The target is MoaB, an archaeal enzyme of molybdopterin biosynthesis. The sequence shown may be a single domain of the protein.

Target sequence: MTHKHQKETECKIKIITVSDTRNIEKDKSGDKIQEILNDKKHTIDRTIIKDNKTQIINKISQKYDLIIYCGGTGISKRDVTVEAIKPLLDKEITGFAQYFRSKSFEEVGSRAILTRAIGGVINNTLVFALPGSVNAAKTGAKIIKKELNHLMYHIKQ

The binder is an 89-residue helical minibinder.

Starting sequence: QEVRFSEDAIDTMRLYATLLKRAERNGTISESDRETMLVLLQRLVRSIPDRELADRFKREGERAIDNDPDLRRELERLLESLLAEAERQ

Predicted complex (target, then binder):
Amino acid sequence: MTHKHQKETECKIKIITVSDTRNIEKDKSGDKIQEILNDKKHTIDRTIIKDNKTQIINKISQKYDLIIYCGGTGISKRDVTVEAIKPLLDKEITGFAQYFRSKSFEEVGSRAILTRAIGGVINNTLVFALPGSVNAAKTGAKIIKKELNHLMYHIKQ
Amino acid sequence: QEVRFSEDAIDTMRLYATLLKRAERNGTISESDRETMLVLLQRLVRSIPDRELADRFKREGERAIDNDPDLRRELERLLESLLAEAERQ
Repeated sequence: MTHKHQKETECKIKIITVSDTRNIEKDKSGDKIQEILNDKKHTIDRTIIKDNKTQIINKISQKYDLIIYCGGTGISKRDVTVEAIKPLLDKEITGFAQYFRSKSFEEVGSRAILTRAIGGVINNTLVFALPGSVNAAKTGAKIIKKELNHLMYHIKQ
Repeated sequence: QEVRFSEDAIDTMRLYATLLKRAERNGTISESDRETMLVLLQRLVRSIPDRELADRFKREGERAIDNDPDLRRELERLLESLLAEAERQ
């Protein structure tokens, strides 16, 4: 039996760093996500926005197949990325958060309880929010890369 | 002839409708959802080229956010109608 839902597809990808302090030249986490997802078939756009719900919400668009927010997923008052995105998800991919946390437990132990990484679908667009550290962004991007073709196949049905 | 909606207007209408459906299912609007709906309402009003329609969304959208469930259902129906029309264009 062949796997017919693993076909490679072109993806329009947006990487949005959420930070009050970074600029593009100092965005190691965004650089790592782009490096991991880079593929000739894909287009990758980058931007940096502030830790601000309005700016986060205003970047959600069907123009992209995949949007990755990086930063603002912690538990401090300034961390508003999850609060901005979660209400807008048509479907949450709860397995993403669970698997990400499992990998984080292997890497950092009990500190992984602080993570609020999330993934889901808005109409035809995959949307993820990752922690802002380089290692957490790397872990999340690897999971997304591994499953991207599979996820894209299912949301286009 | 009908007004053409930009891609941004269509995206915004879909997102706003999602929150209206959530409010209907829940019977109330959380403070977090209220904040999100206000952002989307402002984005929607900016993106709609028809002034009368934009003004209507501004007035009625603000009232719907203030827990008027009948108005929320009416706006949801209007949004679904507009989205269906936009998809035909």

The site on the target spans helical residues Lys53, Thr54, Ile57, Asn58, Pro87 and Leu88, strand residues Asp90 and Ile122, and loop residues Ile60 to Lys63, Leu89 and Asn123. The binder meets it with helices 1 and 2. All structures and changes in binding here come from computation, not measurement.

Each trial makes one or more swaps in the reference, the best design so far, which at first is the starting design.

## Trial 1: Y16S

Problem: What happens when the binder's Tyr16, on helix 1, shrinks to serine?

Solution: Y16S comes out ahead in the prediction and joins the reference. Neither side chain holds a steady contact with the target, but the binder's Thr18 now packs against the target's Leu88. Removing the bulky ring may let helix 1 settle differently.

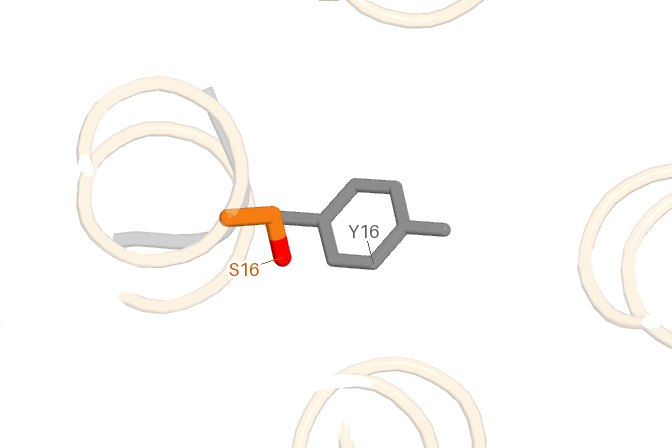
Y16S, with the old side chain gray and the new one orange; target residues, blue in these close-ups, are too distant to appear. Only one of the repeated predictions is pictured each time, with dashes for its possible hydrogen bonds; the text follows the consensus of the predictions, so the two can differ.

## Trial 2: R56E

Problem: Does reversing a charge on the binder's helix 3, with R56E, matter?

Solution: The swap is predicted to weaken binding and is dropped. Neither arginine nor glutamate steadily touches the target, so the contacts leave this loss unexplained.

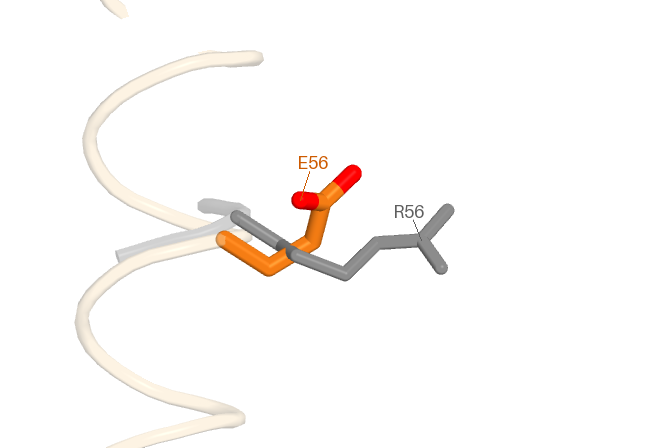
R56E, with no target residue near enough to draw.

## Trial 3: D11E

Problem: D11E keeps the charge on helix 1 but adds one methylene. Are the two acids interchangeable?

Solution: The modelled interface deteriorates, so aspartate stays. The binder's Asp11 packs against the target's Ser61 and Gln62 and hydrogen-bonds to the Gln62 backbone. Glutamate keeps only the packing on Gln62. A hydrogen bond to backbone demands precise geometry, and the longer side chain probably overshoots.

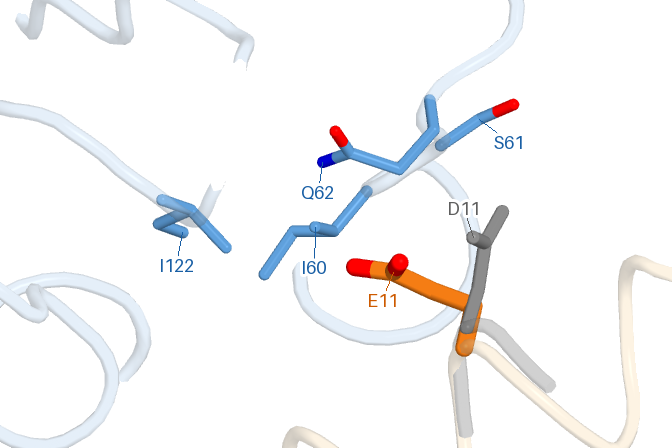
D11E beside the target's Ile60, Ser61, Gln62 and Ile122.

## Trial 4: D55A/E60L

Problem: What if two acids on the binder's helix 3 become nonpolar, through D55A/E60L?

Solution: The pair scores level with the reference and is not kept. Neither position has a lasting target contact before or after, which fits the neutral result.

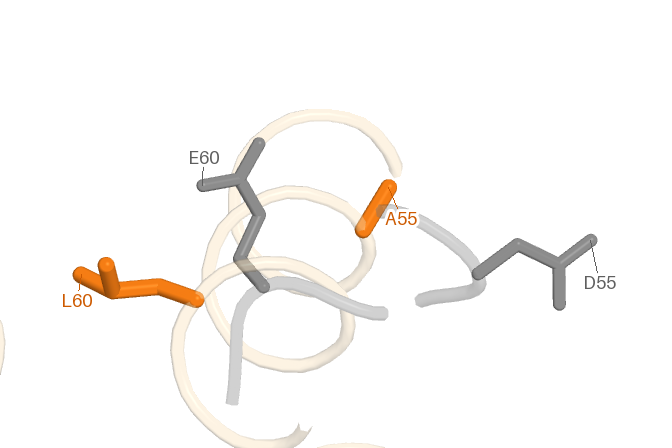
D55A/E60L, with no target residue in drawing range.

## Trial 5: R22Y

Problem: How does an aromatic ring fare in place of the binder's Arg22, on helix 1?

Solution: R22Y brings a predicted loss, and arginine remains. Both side chains pack against the target's Pro87, and aromatic rings often suit proline. Elsewhere, however, the binder's Arg43 loses its packing on the target's Asn58. The stiffer ring may shift how the binder sits.

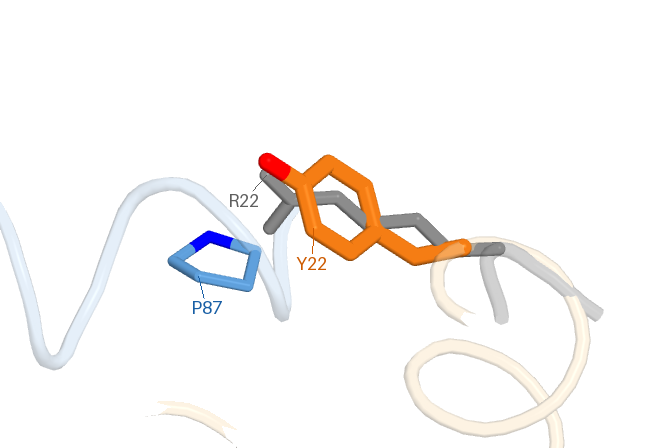
R22Y next to the target's Pro87.

## Trial 6: L41V

Problem: What follows from trimming the binder's Leu41, on helix 2, to valine?

Solution: L41V scores above the reference and is carried forward. Neither residue is in steady contact with the target. A change in the binder's own packing is possible, but the contacts offer no explanation.

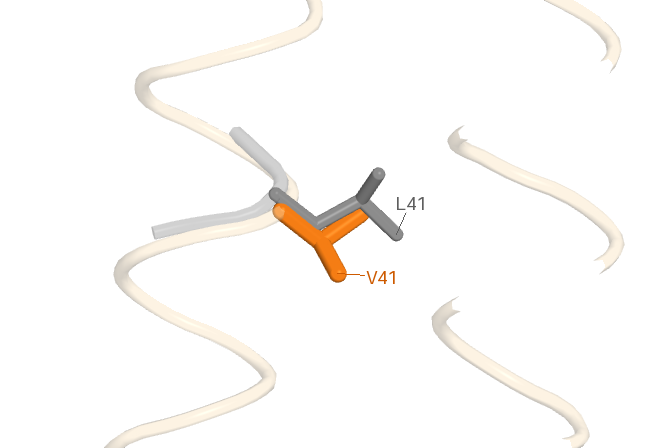
L41V, with no target residue close enough to show.

## Trial 7: R14E/S32E

Problem: How does the binder fare with a new glutamate on each of helices 1 and 2, R14E/S32E?

Solution: It comes out far behind in the prediction, and both swaps are discarded. The binder's Ser32 hydrogen-bonds to the target's Lys53, with both side chain and backbone taking part in the pairing, whereas Glu32 only grazes the target's Lys53 and Glu83. At binder position 14, arginine's packing on the target's Asn123 gives way to hydrogen bonds with Gln62 and Asn123. The binder's Asp11 also gains bonds to the target's Ser61 and Gln62.

New hydrogen bonds therefore do not guarantee a predicted gain. Losing the hold on Lys53 may be costly, as may adding negative charge near the target's Glu83 and Asp90, but the two swaps cannot be judged separately.

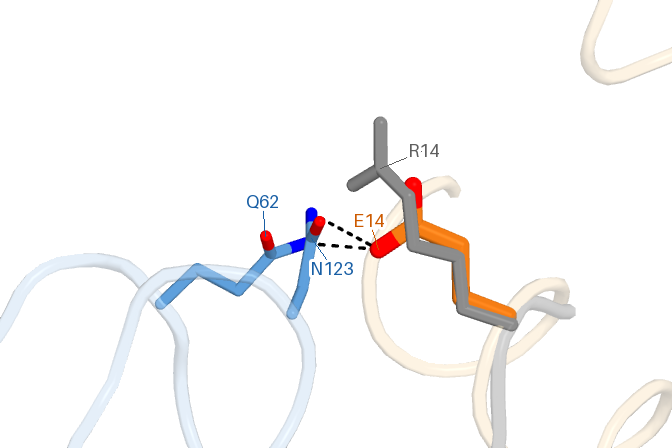
R14E with the target's Gln62 and Asn123.

## Trial 8: V39I

Problem: What does one extra carbon do at the binder's Val39, on helix 2?

Solution: With V39I the modelled interface improves, and the swap enters the reference. Valine packs against the target's Thr54 and Ile57. Isoleucine keeps both and also reaches Lys53. Lysine has a long nonpolar stem, and the larger side chain probably covers more of this helical surface while keeping valine's branched shape.

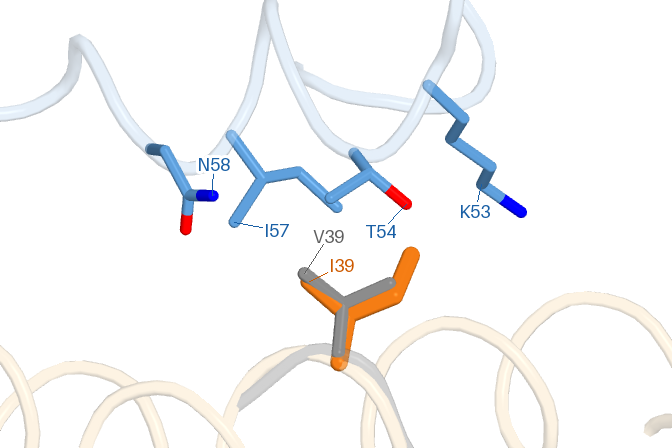
V39I among the target's Lys53, Thr54, Ile57 and Asn58.

## Trial 9: T18I

Problem: What happens when the binder's Thr18, on helix 1, becomes the more hydrophobic isoleucine?

Solution: T18I scores below the reference and is set aside. Threonine packs on the target's Leu88 and hydrogen-bonds to Asp90. Isoleucine packs on both but has no hydroxyl to make that bond. This spot borders nonpolar and charged surface, and threonine's mixed character seems to serve both.

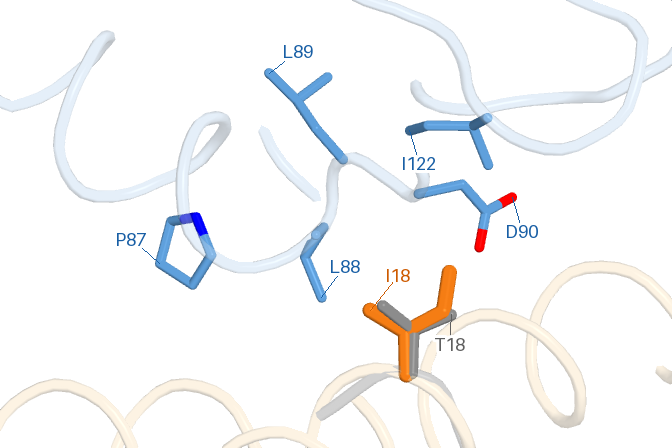
T18I near the target's Pro87, Leu88, Leu89, Asp90 and Ile122.

## Trial 10: E52R

Problem: Does turning the binder's Glu52, on helix 3, from negative to positive make a difference?

Solution: E52R leaves predicted binding about the same and is not adopted. Neither side chain steadily engages the target, so this charge seems to matter little.

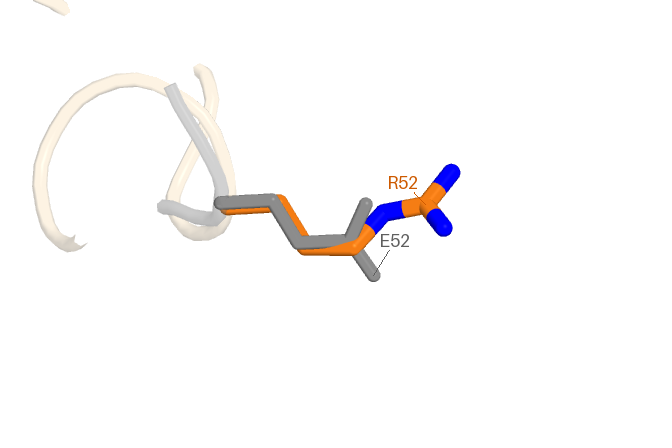
E52R, with no target residue nearby to draw.

## Trial 11: L38R

Problem: What if the binder's hydrophobic Leu38, on helix 2, becomes a charged arginine?

Solution: The prediction hardly moves with L38R, and leucine stays. Although it neighbours the binder's Ile39, position 38 makes no stable target contact with either side chain. Adjacent residues on a helix point in quite different directions.

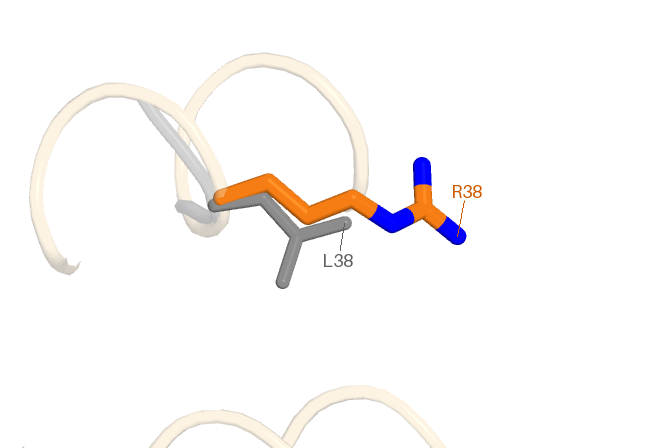
L38R, with no target residue within drawing distance.

## Trial 12: R14H/E87A

Problem: What comes of R14H/E87A, which puts histidine on the binder's helix 1 and alanine on its helix 4?

Solution: The pair is predicted to strengthen binding, and both swaps are kept. The binder's Arg14 packs only on the target's Asn123. His14 keeps that contact, packs on Asp90 and hydrogen-bonds to it. The binder's Asp11 also gains a hydrogen bond to the target's Gln62, while binder position 87 has no steady target contact in either form.

The compact ring may place a hydrogen-bond donor better than arginine does, and it avoids the negative charge glutamate brought in trial 7. That is a plausible source of the gain, but no trial separates R14H from E87A.

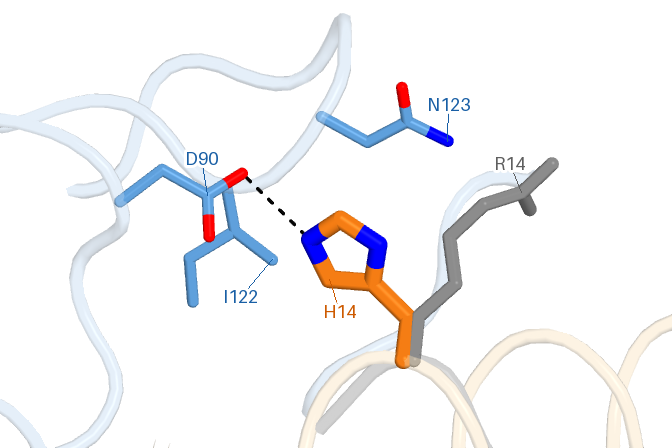
R14H with the target's Asp90, Ile122 and Asn123.

## Trial 13: I48T/E74R

Problem: What is the effect of I48T/E74R, a polar residue in a binder loop plus a charge reversal on helix 4?

Solution: The prediction shows a tie, so the reference stands. Both positions lack steady target contacts, before and after the swaps.

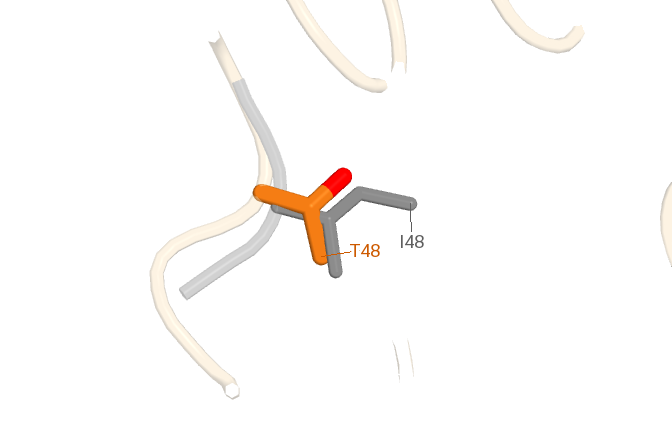
I48T, with no target residue close enough to appear.

## Trial 14: L75Y

Problem: How does the binder respond when its Leu75, on helix 4, grows into tyrosine?

Solution: L75Y scores about even with the reference and is left out. The ring, like leucine, finds no lasting contact with the target.

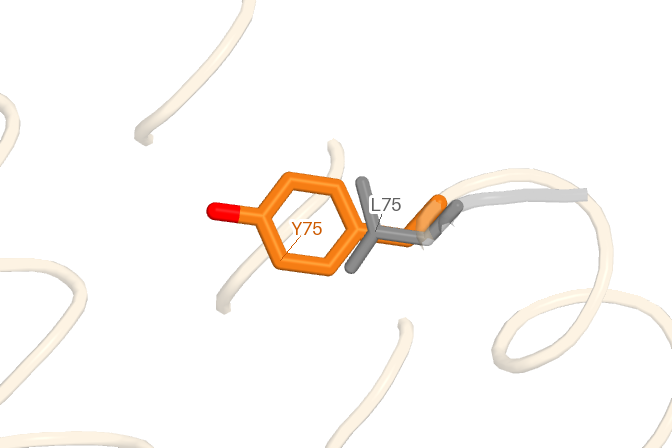
L75Y, with no target residue in range to draw.

## Trial 15: L38R/I48T

Problem: What happens when two earlier swaps, on helix 2 and in a binder loop, are combined as L38R/I48T?

Solution: Predicted binding is essentially unchanged, and neither swap is kept. Neither position gains a steady target contact, in line with trials 11 and 13.

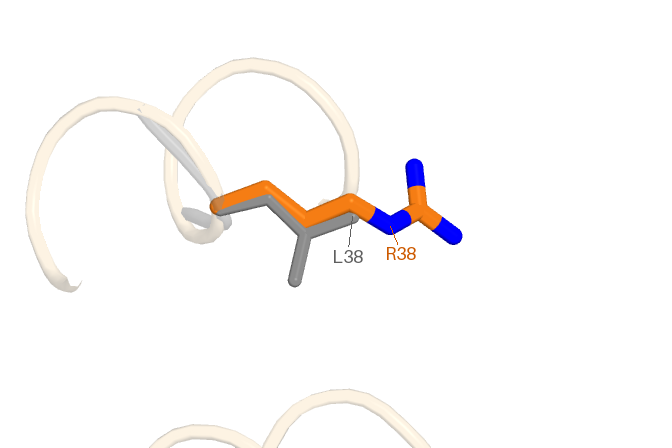
L38R, again without a target residue near enough to show.

## The overall best design

The design from trial 12 is the best overall, carrying R14H/Y16S/V39I/L41V/E87A. It comes out far ahead of the start in the prediction, and its interface is modelled with confidence.

Final sequence: QEVRFSEDAIDTMHLSATLLKRAERNGTISESDRETMLILVQRLVRSIPDRELADRFKREGERAIDNDPDLRRELERLLESLLAEAARQ

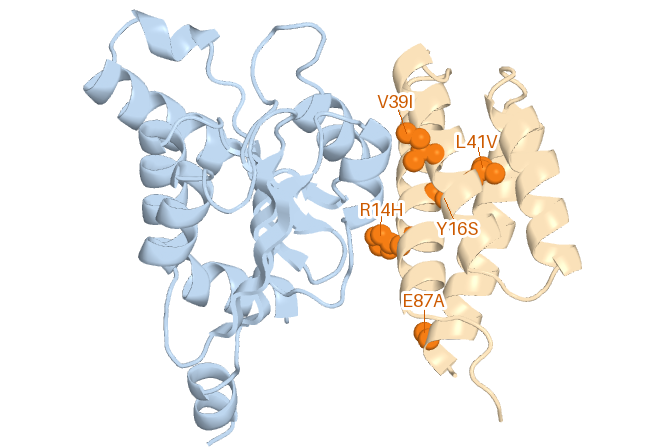
The whole final complex, with the target pale blue, the binder pale orange and the side chains that differ from the start as orange spheres.

## What the target wants

The predictions favor a nonpolar centre edged with well-placed polar groups. On the binder's helix 1, Leu15 covers the target's Ile60, Leu88 and Ile122. Position 11 suits a short acid that bonds to the target's Gln62, and position 18 a hydroxyl for Asp90. His14 also bonds to Asp90, though it was only tried alongside E87A. Against the target's Pro87, arginine at binder position 22 is preferred to tyrosine.

On helix 2, the binder's Ser32 and Thr36 hydrogen-bond to the target's Lys53, and Glu35 forms a salt bridge with it. Thr36 also packs on the target's Ile57 and Leu88, and position 39 suits isoleucine, which spans Lys53, Thr54 and Ile57. The binder's Arg43 bonds to the backbone of the target's Ile57 and Ile60. Binder positions 15, 35, 36 and 43 were never varied, so their roles rest on modelled contacts alone.

The predictions argue against lengthening the binder's Asp11, removing the Thr18 hydroxyl, or placing glutamate at both 14 and 32. Away from the interface most swaps are neutral, but the predictions favor the smaller Ser16 and Val41 and disfavor glutamate at 56.